The target was the omega subunit of DNA-directed RNA polymerase from Bacillota, a small protein that helps the polymerase assemble. Its site was a mostly helical surface of alanines and larger hydrophobic residues, bordered by charged side chains.

Target sequence: MIYPSINELMKKVDSRYTLAVEAAKRARQLVDGATKMAKCDSDKEVTIAINEIAEDKITYVRTKSGIK

The starting design, a 93-residue minibinder: HHNAAAADDVGEITPAFQENLAKLKKTLLDFKSADVLSIILSIIYEIFEGLSEPTLMIMRNFLKEVRKKFKSKKRKKVILKYINKFKILILNQ

Computed backbone of the complex, before any changes:
């Protein structure tokens, strides 16, 4: 199980605040039963969410921006 | 002692920054499990721990405001733990 570095994660988002928001939002979705999209071995929702951001699996496709 | 050149280490709340803090607050309030909340707060701590004192003060004040909104004793305790961890970071500047 690999913990992506903050520097690596910062390449995926435009600010530390966005990173915190997106990681928390995705972790909540995973707690609610969303399908794991990362290749990590962890079952911990926050760890899964962090790996998904690092792998570009869930970047900003979620909301009003719609397609991105 | 880590000093990022990114805009988010300016020590001021920009409109985009304020919007992100508002979203983060809403998301943190939705966590019912103190254990899950603790894990995400540890990541937030790691995201911000190397930034300047003014930015750390903003984050500590943000966590204080979030704590006021929790009714759960366990979740309030978890937030307080991280408020104190940010305090220690600030004191070590």
């Amino acid at each position: 199980m690999i913990y992506p570095s903050i520097n690596e994660l910062m390449k995926k988002v435009d600010s530390r605040y966005t990173l915190a928001v997106e990681a928390a939002k995705r972790a909540r979705q995973l707690v609610d039963g969303a399908t794991k999209m990362a290749k990590c071995d962890s079952d911990k929702e926050v760890t899964i969410a962090i790996n998904e951001i690092a792998e570009d699996k869930i970047t900003y496709v979620r909301t009003k921006s719609g397609i991105k | 002692h880590h000093n990022a050149a990114a805009a988010d280490d300016v020590g001021e709340i920009t409109p985009a920054f304020q919007e992100n803090l508002a979203k983060l607050k809403k998301t943190l309030l939705d966590f019912k499990s103190a254990d899950v909340l603790s894990i995400i707060l540890s990541i937030i701590y790691e995201i911000f721990e190397g930034l300047s004192e003014p930015t750390l003060m903003i984050m500590r004040n943000f966590l204080k405001e979030v704590r006021k909104k929790f009714k759960s004793k366990k979740r309030k305790k978890v937030i307080l733990k991280y408020i104190n961890k940010f305090k220690i970071l600030i004191l070590n500047q």

The binder's second and third helices supplied most of the interface, covering the target helix that ran through Arg16, Ala20, Ala24 and Arg28. All structures and changes in binding described here were predicted, not measured.

The first mutant, I47R, changed a third-helix isoleucine that lay against target Arg16, Leu19 and Ala20 and hydrogen-bonded through its backbone to Arg16. It was predicted to weaken binding severely. No reliable bound structure emerged, but a long, charged side chain probably fitted poorly in this largely nonpolar spot.

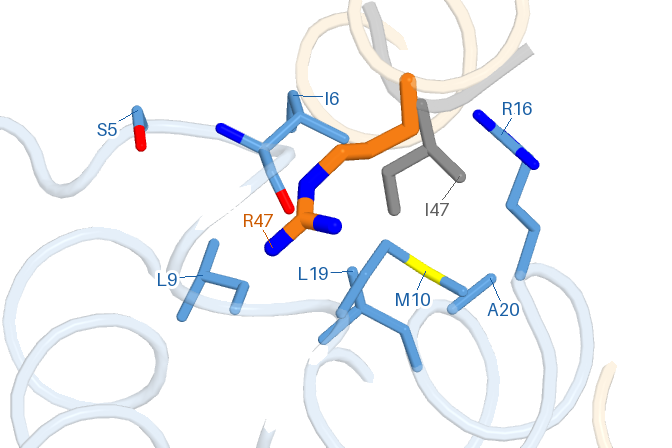
I47R is overlaid on the earlier pose near target Ile6, Arg16, Leu19 and Ala20, with the old side chain gray, the new one orange and target residues blue. In every panel, a dashed line is a polar contact in that particular model; the description keeps to bonds found in a majority of the models.

I47E, also made from the starting design, put a negative charge in place of the same isoleucine. This too was predicted to impair binding greatly, and the binder could not be placed with confidence. That both charges failed suggested a cost of burying charge, whatever its sign.

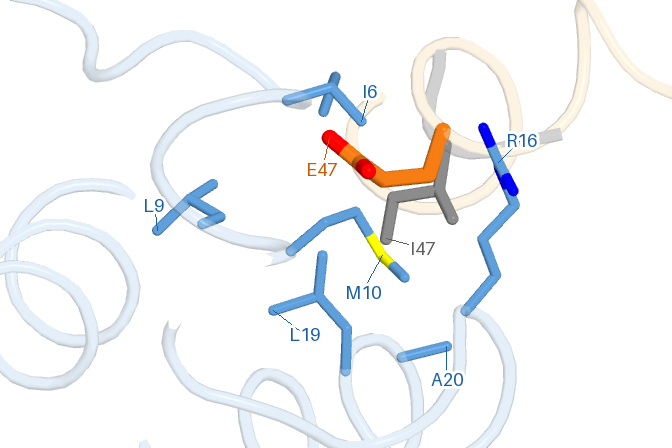
I47E is overlaid on the earlier pose beside target Ile6, Arg16, Leu19 and Ala20.

One helical turn away, I43F replaced an isoleucine that touched target Tyr3, Val46 and Ile50. The mutation was predicted to strengthen binding greatly, giving a new best design so far. The phenylalanine reached target Ile6, Leu9, Leu19 and Ala23 while keeping Ile50, so its larger ring probably filled a hydrophobic pocket between the target's helices more completely.

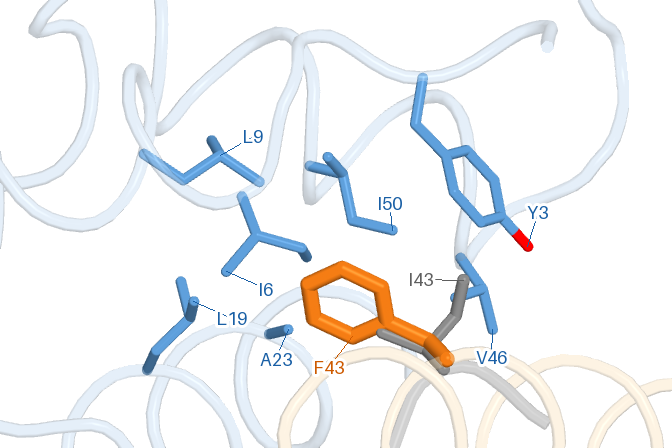
I43F is shown among target Tyr3, Ile6, Leu9, Leu19, Ala23, Val46 and Ile50.

On that background, A16Q and I40R were made together. Binder Ala16 had no consistent target contact, whereas Ile40 rested on target Ala23, Ala24 and Val46. The pair was predicted to weaken binding sharply and gave no dependable complex. Arginine on a nonpolar patch was the likelier cause, although neither mutation was tested alone.

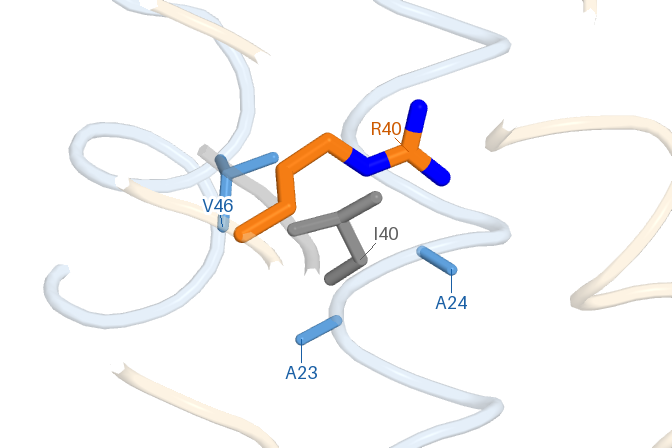
I40R is shown with target Ala23, Ala24 and Val46.

T27W enlarged a second-helix threonine that met target Ala24 and Lys25. Predicted binding hardly changed, and threonine stayed. The tryptophan lay along target Lys25 and Arg28, and binder Glu46 gained a hydrogen bond to target Tyr3, but these new contacts apparently brought no net benefit.

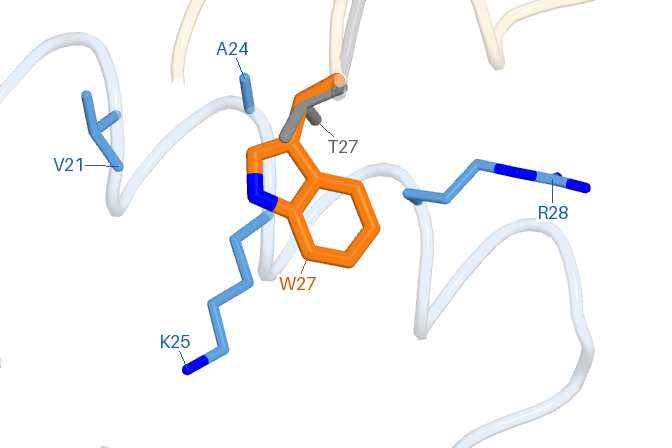
T27W appears beside target Val21, Ala24, Lys25 and Arg28.

In the first helix, D8M removed an aspartate that formed a salt bridge with target Arg16. The mutation was predicted to leave binding about the same and was not kept. Methionine found no lasting contact, suggesting that the salt bridge had contributed little, as is common for ion pairs exposed to water.

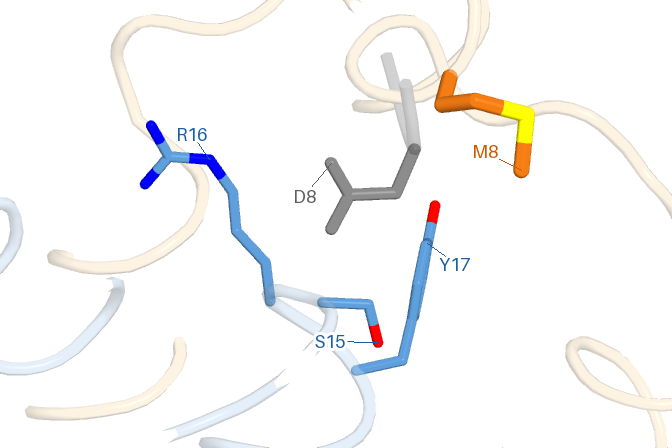
D8M is shown near target Ser15, Arg16 and Tyr17.

I44L altered a third-helix isoleucine that only grazed target Ala20. It was predicted to impair binding. Leucine actually made fuller contact with that alanine, so the contacts did not explain the loss. Its different branching may have disturbed the binder's own packing.

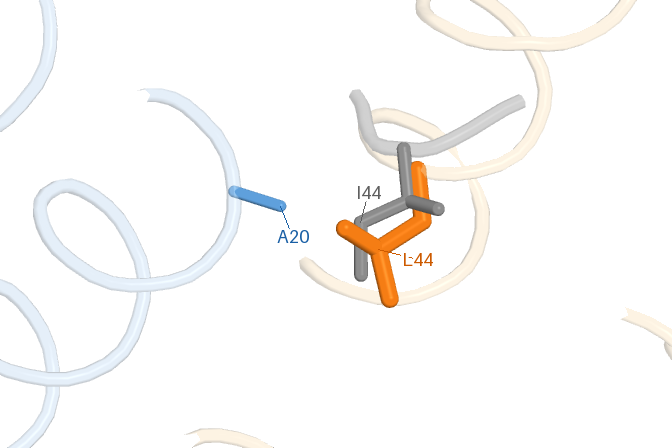
I44L is drawn with target Ala20.

D8Q exchanged the aspartate paired with target Arg16 for a neutral amide. Binding was predicted to be essentially unchanged, and aspartate remained. Glutamine merely brushed target Ser15 and Tyr17, again implying that the salt bridge was dispensable.

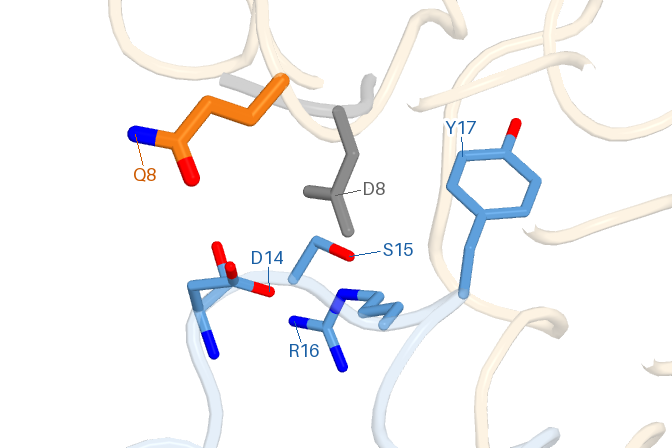
D8Q appears near target Asp14, Ser15, Arg16 and Tyr17.

The next mutant combined I39D and I40M in the third helix. Both isoleucines touched target Val46, and the second also met Ala23 and Ala24. Together the mutations were predicted to improve binding, and both joined I43F in the best design so far. Binder Asp39 still contacted target Val46, while Met40 kept its predecessor's partners and added target Ala20. Flexible methionine may have followed the alanine surface better, and aspartate may have suited nearby target Lys44, but their contributions could not be separated.

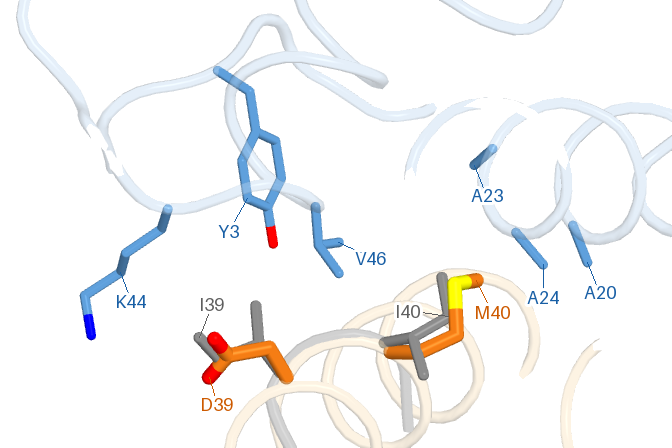
I39D and I40M are shown with target Ala20, Ala23, Ala24, Lys44 and Val46.

N20T and M59V shortened two binder residues that touched target Tyr17, with the asparagine also reaching target Val21. The pair had little predicted effect on binding and was set aside. Threonine retained only the tyrosine contact, and valine, in the fourth helix, scarcely reached that ring. The lost contacts were probably minor.

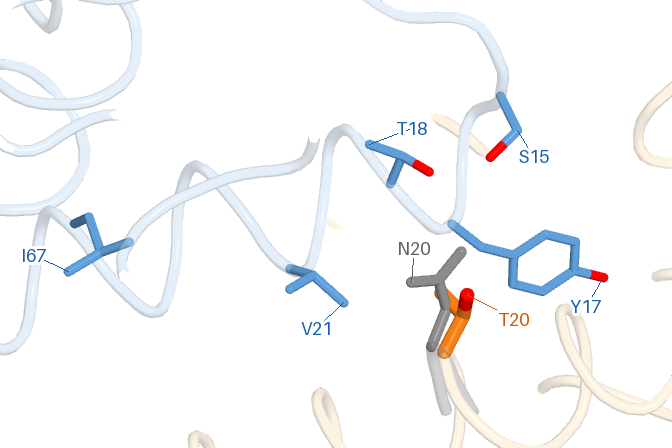
N20T is drawn near target Ser15, Tyr17, Thr18 and Val21.

L24R replaced a second-helix leucine seated on target Ala20 and Val21. This mutation was predicted to weaken binding. Arginine touched target Tyr17 and Val21 but left Ala20, while binder Lys23 lost target Val21 and binder Phe43 lost target Ile6. A charged group was probably a poor substitute for leucine's hydrophobic cover.

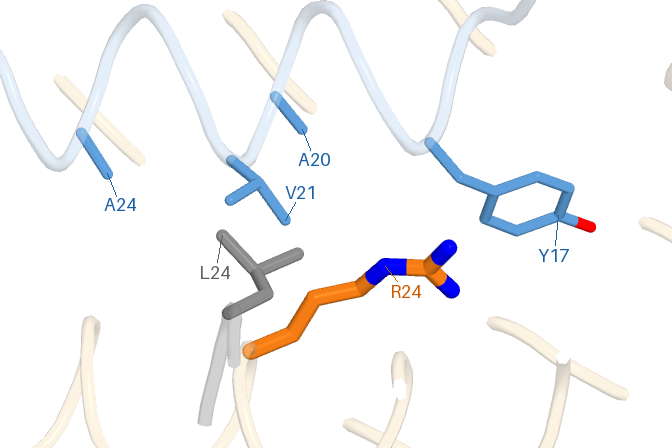
L24R is shown against target Tyr17, Ala20, Val21 and Ala24.

D39R reversed the charge of the aspartate beside target Val46. It was predicted neither to strengthen nor to weaken binding appreciably, so aspartate was retained. Arginine contacted target Val46 and Lys44, despite the lysine's like charge. This tolerance argued against a strong charge preference here and hinted that I40M had mattered more in the earlier pair.

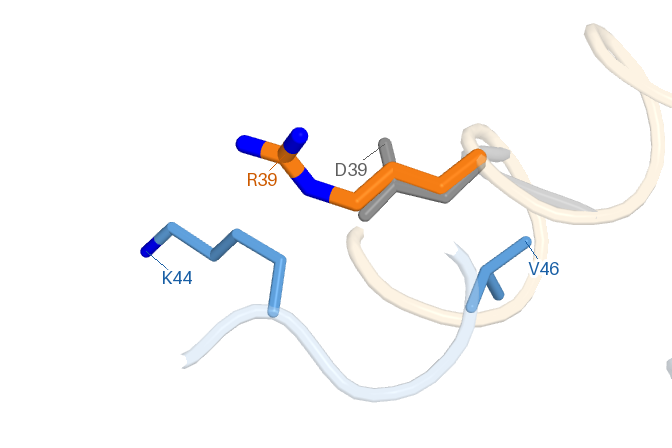
D39R appears with target Lys44 and Val46.

I44V trimmed the isoleucine at the edge of target Ala20. Predicted binding held steady, and the mutation was not carried forward. Valine made the same glancing contact. Since valine and isoleucine both branch at the beta carbon and leucine does not, shape may have mattered more than size here.

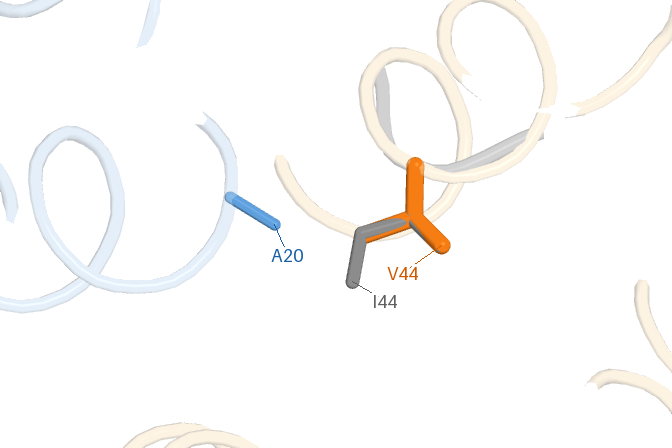
I44V is shown beside target Ala20.

In the second helix, F17V replaced a phenylalanine that leaned on target Tyr17. The mutation was predicted to strengthen binding and entered the best design so far. Valine still touched the tyrosine, while contact with target Ile6 passed from binder Phe43 to Ile47. The same switch had accompanied N20T and M59V without benefit, so it did not explain the gain. Perhaps the smaller side chain relieved crowding.

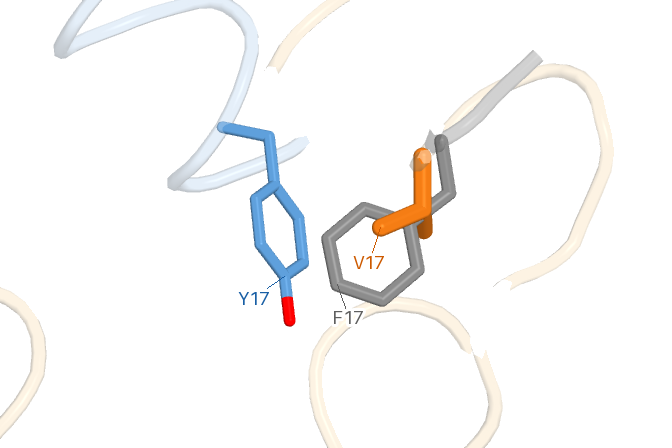
F17V is drawn with target Tyr17.

K23I, made on this new background, changed a lysine lying against target Val21. Binding was predicted to stay much the same, and lysine was kept. Isoleucine preserved that contact, while binder Met40 lost target Ala20. The hydrocarbon stem of lysine may already have supplied enough nonpolar surface.

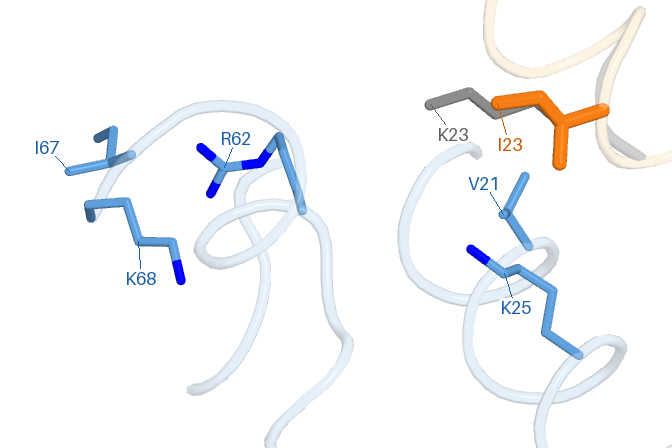
K23I is shown with target Val21, Lys25, Arg62, Ile67 and Lys68.

L21R and L24R together replaced two second-helix leucines, the first touching target Tyr17 and the second Ala20 and Val21. The double mutation was predicted to impair binding severely, leaving no trustworthy bound arrangement. The loss exceeded that of L24R alone on an earlier background, suggesting that a second charge further disrupted this hydrophobic face.

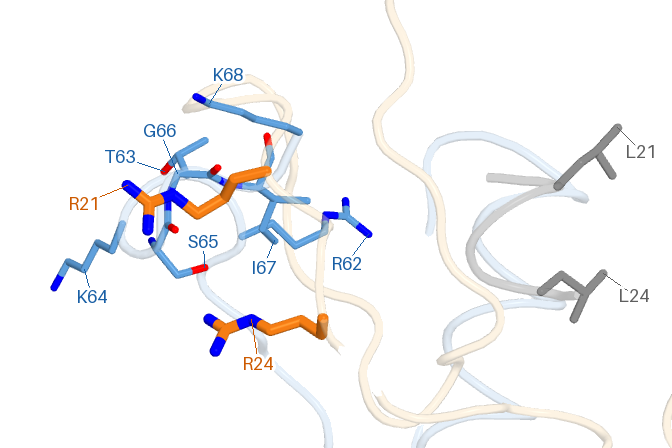
L21R and L24R are overlaid on the earlier pose, with target residues Arg62 through Lys68 drawn.

I47E was then made in the best design so far, where the isoleucine contacted target Ile6, Arg16, Leu19 and Ala20. It was predicted to weaken binding, though less drastically than in the starting design. Glutamate kept the last three partners and hydrogen-bonded to the backbone of target Ala20, while binder Phe43 regained target Ile6. The mutations adopted in between may have held the complex together despite the cost of burying a carboxylate.

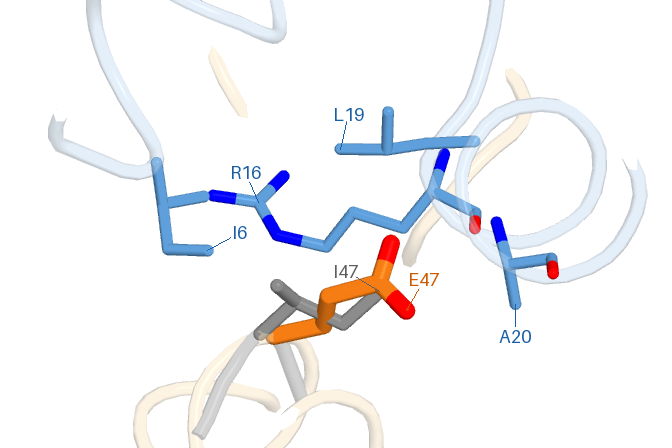
I47E is shown among target Ile6, Arg16, Leu19 and Ala20.

N20M was paired with I58V. Binder Asn20 touched target Tyr17 and Val21, while Ile58 in the fourth helix only skimmed that tyrosine. The pair was predicted to make little difference to binding and was not adopted. Methionine added target Thr18, valine remained marginal, and target Ile6 shifted from binder Ile47 to Phe43. As with threonine, binder position 20 appeared tolerant.

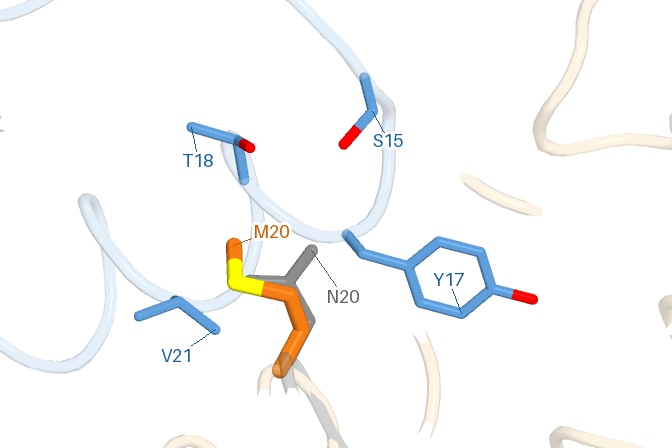
N20M appears beside target Ser15, Tyr17, Thr18 and Val21.

The best design overall carried F17V, I39D, I40M and I43F. Together these were predicted to strengthen binding greatly over the start, and the interface was modelled with confidence.

Final sequence: HHNAAAADDVGEITPAVQENLAKLKKTLLDFKSADVLSDMLSFIYEIFEGLSEPTLMIMRNFLKEVRKKFKSKKRKKVILKYINKFKILILNQ

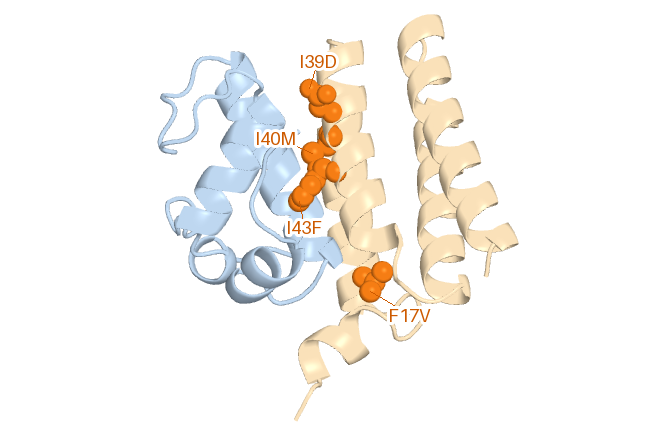
The final complex is shown with the target pale blue, the binder pale orange and the side chains changed by F17V, I39D, I40M and I43F as orange spheres.

For this target, the predictions favored a well-fitted hydrophobic face built from two binder helices. On the third helix, that meant an aromatic ring at position 43 reaching target Leu9, Leu19, Ala23 and Ile50, isoleucine at 47 against target Leu19 and Ala20, and a nonpolar residue at 40 over the target's alanines, with methionine favored in combination with Asp39. Binder position 44 did better with isoleucine or valine than with leucine. On the second helix, the predictions favored leucines at 21 and 24, and valine over phenylalanine at 17 beside target Tyr17.

Binder positions 8, 20, 23, 27 and 39 tolerated the alternatives tried, and extra hydrophobic bulk at 20, 23 or 27 brought no predicted gain. The changes to avoid were charges within the hydrophobic face: either sign at 47, arginine at 24 and, on the evidence of paired mutations only, arginine at 21 or 40.